Mutating a nanobody against a winged helix-turn-helix protein

The target is a winged helix-turn-helix domain-containing protein from the Terrabacteria group, possibly just one domain of it: MAIPDFQAFMYPFLILLKDKKEHSLQEAYSFLAEHFQLTDEEKEERLPSGKQLVYHNRIGWARTYLSKAGLLRIVRRATFVITESGQELINDPSINKLSKNDLLKYKGIQTFLKSKE

The starting nanobody binder, numbered sequentially along its chain: DVQLVESGGGLVQPGGSLRLSCAASESISDIEFLAWYRQGPGEQRELVAVIDEEGFTDYADSVKGRFTISRDNAKNMVYLLMSNLRPEDTAVYYCNRFGRGPWGQGTQVTVSS

A model of the two together, with the target as the first chain:
């Protein structure tokens, strides 16, 4: 019906990475569109600029917050791998979703949101 | 490295409004994320607001509904419109590439009666 908020993409994004292999942003777009069963209309919806698809933008925000939290690492442009912290998170059976606030316990996001300099 | 220079701070009464400006030394059109941070007395610098190249934004809970970040790529400017200011908003405010690159001098905002 509607494209999820960027926070909803965060947990399933890590699930894509659970095999500890490198994955591309294009793979994330495909996997998450299928995971949320986005319609063809939703997958074609563009931001007002016309330059970017809405769901691509939301997934990019999810990737950015996950990277800053240290749950994934960018190994080269648009290519990433899960970190040990990310692996521990998805292996925790009490966790099945993530919000921006859930990330506050990770030192990486704390540093990102607060500067030590 | 793009240089970001903050301005527009000052003394304002509680409930007042103020607009901060951030001038970039180079084009910001290709910069994905731009952000405002602030550092209060004795505190760590903290994220206030972030905006992407498409205009999508995210805010710290403490300022949501009161502050608005915007960017003007044609003028190479980032703005922070602050409304309904409170004493706890007193801080030096910094414009930055969402935690990347050098920090500027900042601009002081003081909210006091």
């Amino acid at each position: 019906m509607a494209i999820p908020d960027f926070q909803a993409f965060m947990y399933p994004f890590l699930i894509l990475l659970k095999d500890k292999k490198e994955h591309s942003l294009q793979e994330a777009y495909s996997f998450l569109a299928e995971h949320f069963q986005l319609t063809d209309e939703e997958k074609e919806e563009r931001l007002p600029s016309g330059k970017q698809l809405v769901y691509h933008n939301r997934i990019g925000w999810a990737r950015t917050y996950l990277s800053k939290a240290g749950l994934l690492r960018i190994v080269r442009r648009a290519t990433f791998v899960i970190t040990e912290s990310g692996q521990e998170l998805i292996n925790d059976p009490s966790i099945n979703k993530l919000s921006k606030n859930d990330l506050l316990k990770y030192k990486g996001i704390q540093t990102f949101l607060k500067s030590k300099e | 490295d793009v240089q970001l220079v903050e301005s527009g701070g000052g003394l304002v009464q509680p409930g007042g409004s103020l607009r901060l400006s951030c001038a970039a030394s180079e084009s910001i059109s290709d910069i994905e994320f731009l952000a405002w941070y602030r550092q209060g007395p004795g505190e760590q610098r903290e994220l206030v607001a972030v905006i992407d190249e498409e205009g999508f934004t995210d805010y710290a809970d403490s300022v949501k509904g009161r502050f608005t970040i915007s960017r003007d790529n044609a003028k190479n400017m980032v703005y922070l419109l602050m409304s309904n200011l409170r004493p706890e908003d007193t801080a030096v405010y910094y414009c930055n590439r969402f935690g990347r690159g050098p920090w500027g001098q900042g601009t002081q905002v003081t909210v006091s009666s």

All structures and outcomes here are computed predictions, untested by experiment.

Problem: Binder F33 in CDR1 rests against target W61 and T64, while binder T57 in CDR2 grazes that tryptophan. What does F33P+T57V do?

Solution: The mutant is much less likely to bind, by the model, and has no reliable pose. Losing the aromatic ring may be responsible, but the two mutations cannot be separated.

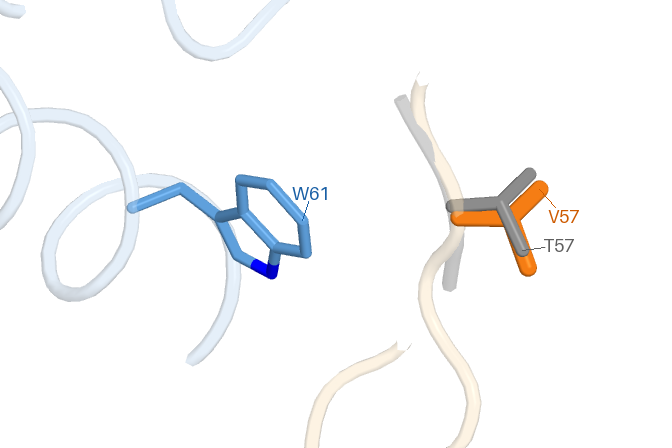
T57V near target W61 on the earlier pose, with the old side chain gray, the new one orange and the target blue. Dashes in these pictures mark polar contacts in a single prediction; some don't hold up in repeat predictions, and the text doesn't count them.

Problem: Binder F56 in CDR2 packs against target R58 and W61, and binder R100 in CDR3 sits near the like-charged target K68. How does F56Y+R100E fare?

Solution: The model finds it much more likely to bind, and it becomes the working design. Y56 keeps the packing, and E100 forms a salt bridge with target K68. Turning repulsion into attraction plausibly helps, though the tyrosine may share the credit.

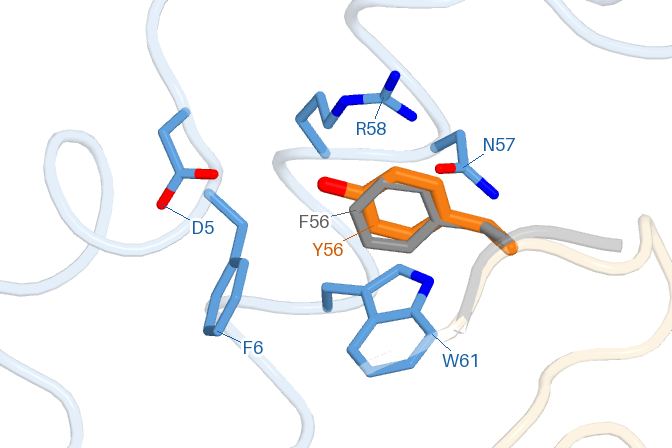
F56Y beside target D5, R58 and W61.

Problem: Binder D58 in CDR2 touches target F6 and W61, hydrogen-bonds to target Y65 and pairs with target K100. Binder F98 in CDR3 lies against target T64, Y65 and K68. What follows from D58I+F98R?

Solution: Binding becomes far less likely, by the model, which cannot place the mutant with confidence. Isoleucine cannot make the salt bridge, and arginine brings positive charge toward target K68; either could hurt.

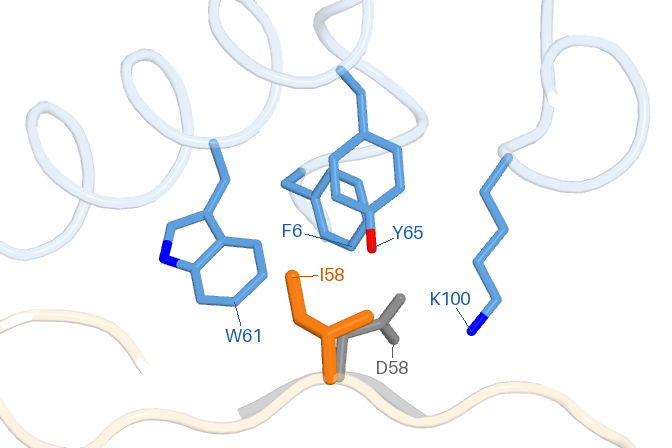
D58I among target F6, W61, Y65 and K100, on the earlier pose.

Problem: Binder E54 in CDR2 touches target L47 and hydrogen-bonds to target S49, while binder F33 covers target W61 and T64. What about F33P+E54F?

Solution: This pair is predicted to be much less likely to bind, with no dependable pose. It removes both a ring and a hydrogen-bond acceptor, so the cause is uncertain.

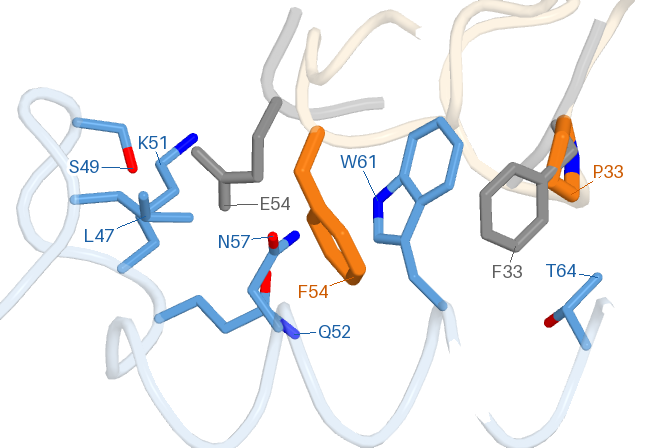
F33P+E54F near target L47, S49, W61 and T64, on the earlier pose.

Problem: Binder E32 in CDR1 forms a salt bridge with target R63. What is the effect of E32D?

Solution: The model rates it less likely to bind. D32 holds no steady contact with the target, probably because aspartate carries the same charge on a shorter side chain.

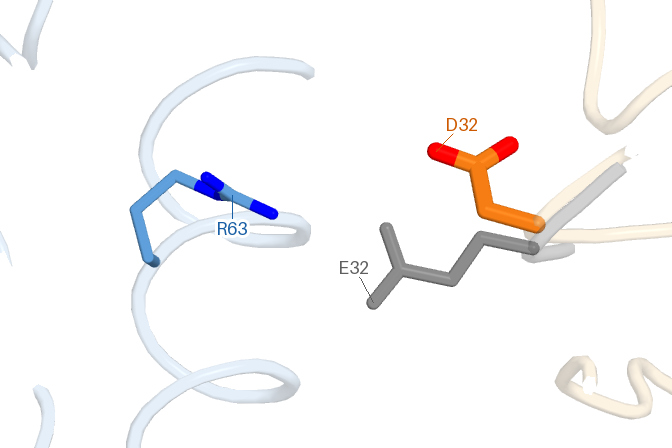
E32D beside target R63.

Problem: Binder Y56 lies against target R58 and W61. How does Y56W compare?

Solution: It is less likely to bind, by the model. W56 touches the same residues, but the pose shifts: binder E54 gains contact with target Q52, and binder D61 loses a hydrogen bond to target N101. The larger ring may push the binder into a poorer fit.

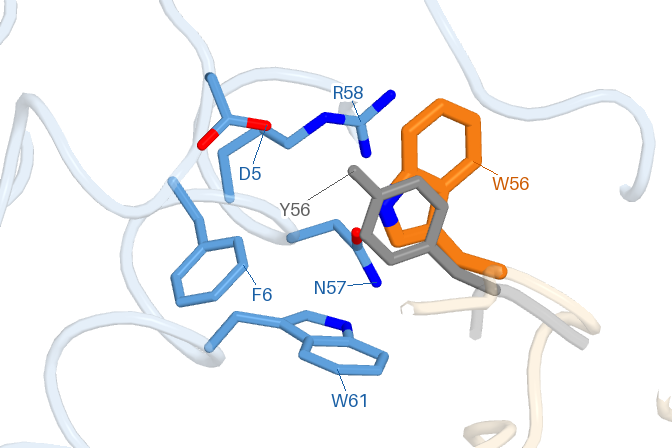
Y56W beside target R58 and W61.

Problem: Binder Y59 in CDR2 hydrogen-bonds to target K100 through its backbone. What happens with Y59V?

Solution: The mutant is more likely to bind, by the model, and takes over as the working design. The backbone bond remains, and binder D61 gains a salt bridge with target K100. The benefit may be indirect, with the smaller side chain letting its neighbors adjust.

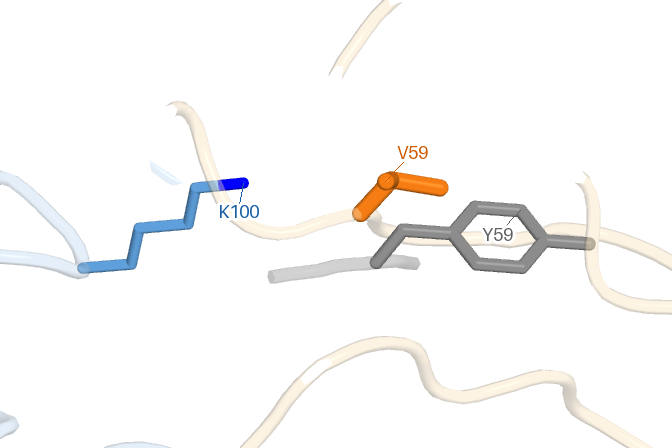
Y59V near target K100.

Problem: Binder E54 contacts target L47 and S49, and the backbone of binder V59 bonds to target K100. Where does E54F+V59Y lead?

Solution: The model makes binding much less likely and finds no convincing pose. Tyrosine at 59 was compatible with a pose earlier, so suspicion falls mainly on F54, whose ring cannot replace the hydrogen bond to target S49.

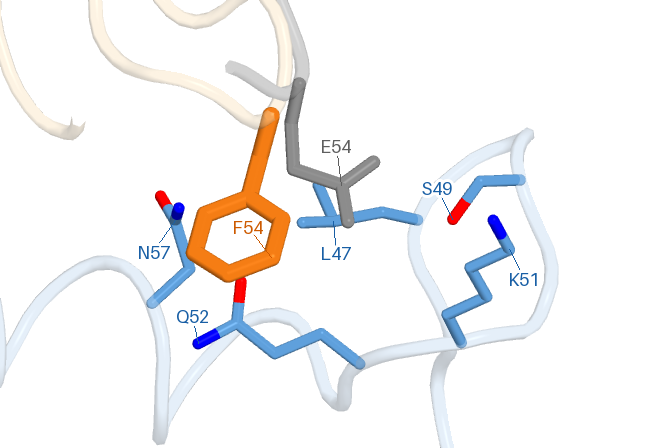
E54F near target L47 and S49, on the earlier pose.

Problem: Besides its packing, binder Y56 now hydrogen-bonds to target D5 and R58. Binder F98 meets target T64, Y65 and K68. What comes of Y56F+F98Y?

Solution: Binding is far less likely, according to the model, and the pose is uncertain. Position 56 loses a hydroxyl that can make hydrogen bonds, while position 98 gains one that may not fit. Neither effect is isolated.

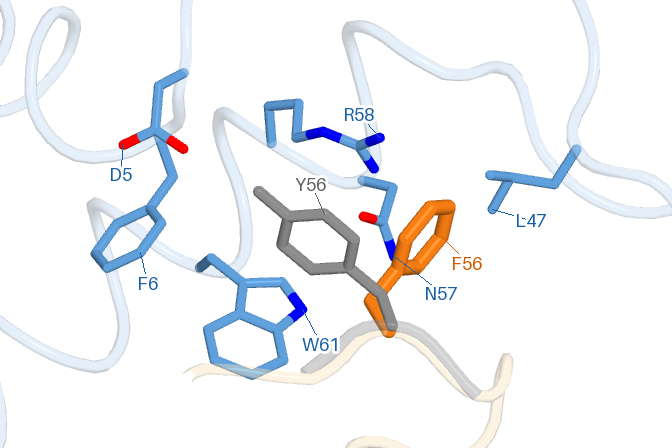
Y56F near target D5, R58 and W61, on the earlier pose.

Problem: Binder I51 in CDR2 only brushes target W61, and binder E54 reaches target L47 and S49. How does I51F+E54Q do?

Solution: By the model, it is much less likely to bind and has no trustworthy placement. Phenylalanine might crowd the binder's own loop, or the charge at 54 might be needed.

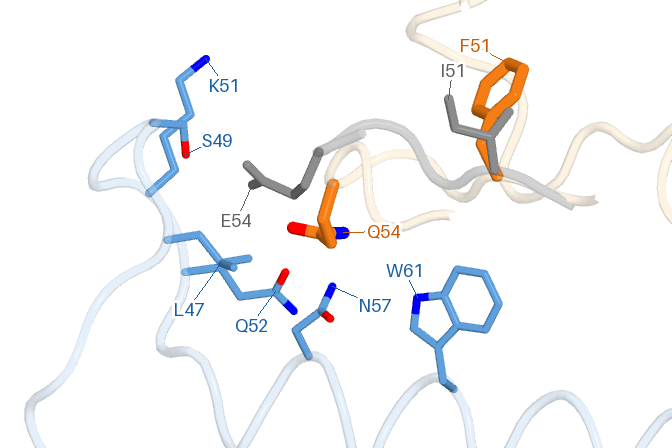
I51F+E54Q near target L47, S49 and W61, on the earlier pose.

Problem: Binder E54 packs against target L47 and bonds to target S49. What does E54D change?

Solution: The mutant is modelled as less likely to bind. D54 keeps both contacts, so they do not explain the decline, though a shorter side chain might make them with poorer geometry.

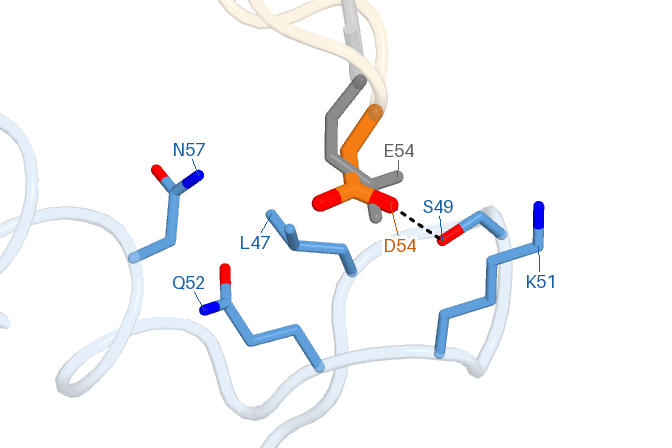
E54D beside target L47 and S49.

Problem: Binder E54 meets target L47 and S49, and binder Y56 meets target D5, R58 and W61. What is the result of E54W+Y56R?

Solution: The model judges binding far less likely and settles on no clear pose. A bulky ring replaces the acid and a positive charge arrives beside target R58, and either could disrupt CDR2's fit.

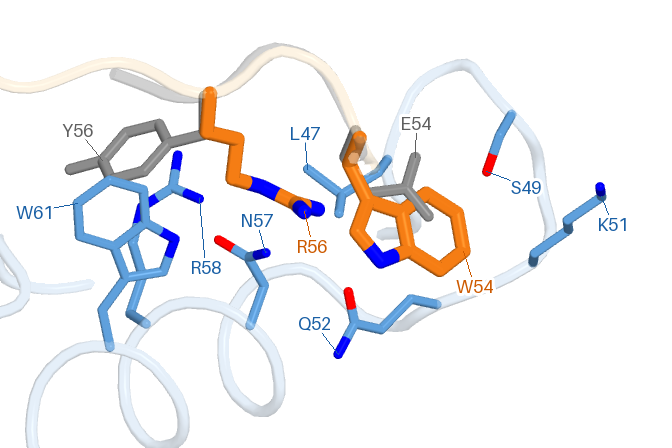
E54W+Y56R near target L47, S49, R58 and W61, on the earlier pose.

Problem: Binder F33 sits against target W61 and T64. What does F33A do?

Solution: It leaves the nanobody much less likely to bind, by the model, with no secure pose. This single mutation suggests that the ring itself matters, since neither alanine nor the earlier proline could cover as much of target W61.

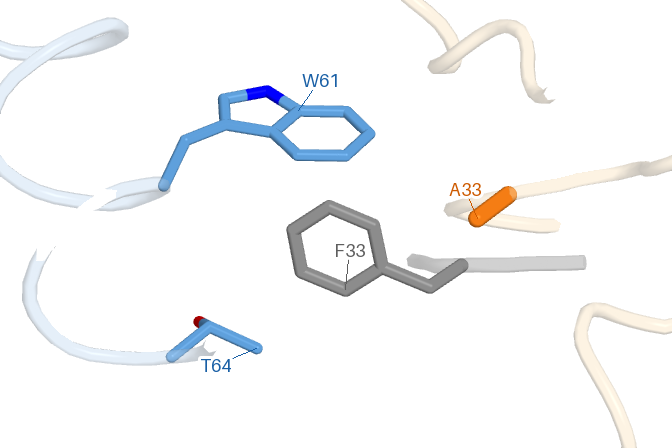
F33A beside target W61 and T64.

Problem: Binder D52 in CDR2 hydrogen-bonds to target N57 and W61 and also packs against that tryptophan. How does D52Y fare?

Solution: Binding is predicted to be far less likely, and no reliable pose emerges. Tyrosine is probably too large to reproduce the compact aspartate's hydrogen bonds.

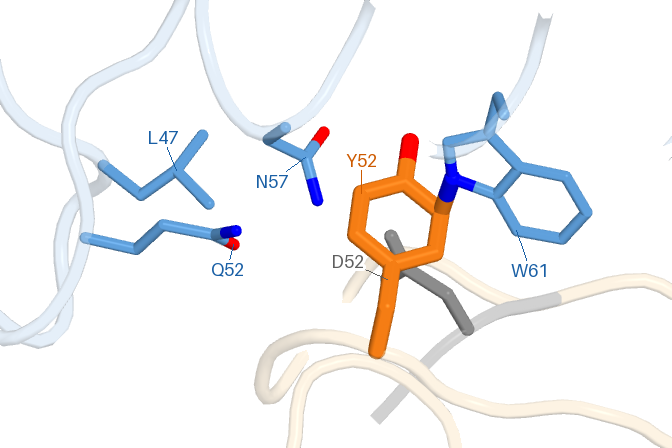
D52Y near target N57 and W61.

Problem: Binder G99 in CDR3 has no lasting contact with the target. What happens with G99F?

Solution: The model finds the mutant more likely to bind, making it the working design. F99 packs against target K68, I109, F112 and L113. In the binder's framework, Y37 gains packing with target L113, while Q44 and R45 gain hydrogen bonds to target Q110 and the target S115 backbone, respectively.

Binder D58 loses its hydrogen bond to target Y65, binder D61 its salt bridge with target K100, and binder F98 a backbone bond to target K68. Covering the largely hydrophobic patch appears to outweigh these losses.

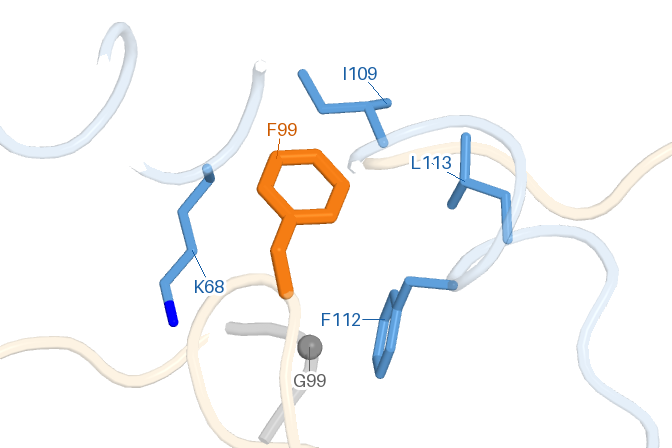
G99F among target K68, I109, F112 and L113.

Problem: Binder F99 lies against target K68, I109, F112 and L113. What about F99K?

Solution: This mutant is much less likely to bind, by the model, and cannot be placed confidently. Lysine probably brings an unwelcome charge to a greasy surface beside target K68.

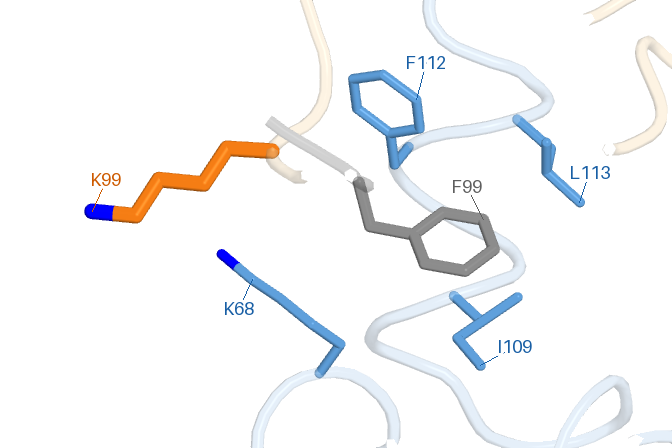
F99K among target K68, I109, F112 and L113, on the earlier pose.

Problem: With binder F99 on that same patch, what does F99S do?

Solution: The model makes binding far less likely. S99 has no steady target contact, and the framework contacts gained with F99 disappear, although binder Y56 and D58 regain hydrogen bonds to target D5 and Y65, respectively. Serine seems too small and polar to cover the patch, but the contacts do not explain why the drop is so large when glycine was tolerated.

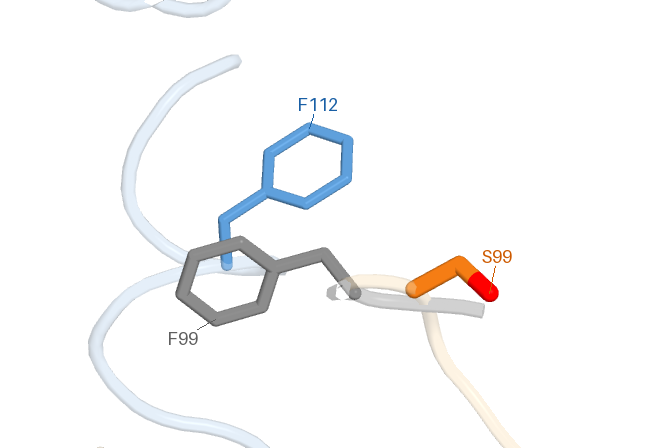
F99S near target F112, with the old binder laid onto the new pose.

The best design carries F56Y+Y59V+G99F+R100E. By the model, it is much more likely to bind than the start and has a confident interface: DVQLVESGGGLVQPGGSLRLSCAASESISDIEFLAWYRQGPGEQRELVAVIDEEGYTDVADSVKGRFTISRDNAKNMVYLLMSNLRPEDTAVYYCNRFFEGPWGQGTQVTVSS

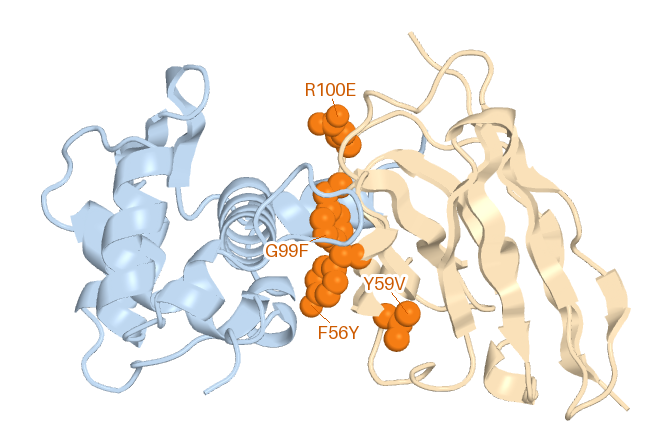
The final complex, with the target pale blue, the binder pale orange and the side chains that differ from the start as orange spheres.

For this target, the predictions favor surrounding its W61 with binder F33, a small hydrogen-bonding D52 and Y56, where tyrosine does better than tryptophan. They also favor an aromatic binder F99 against target I109, F112 and L113, supported by framework contacts, with binder F98 resting on target T64 and Y65.

Acidic binder side chains appear to suit the target's positive charges, with D58 facing target K100 and E100 facing target K68, although neither was tested alone. Glutamate is preferred to aspartate at binder positions 32 and 54, and valine to tyrosine at 59. The predictions argue against shrinking binder F33, putting a bulky ring at 52 or, less certainly, at 54, and placing lysine or serine at 99.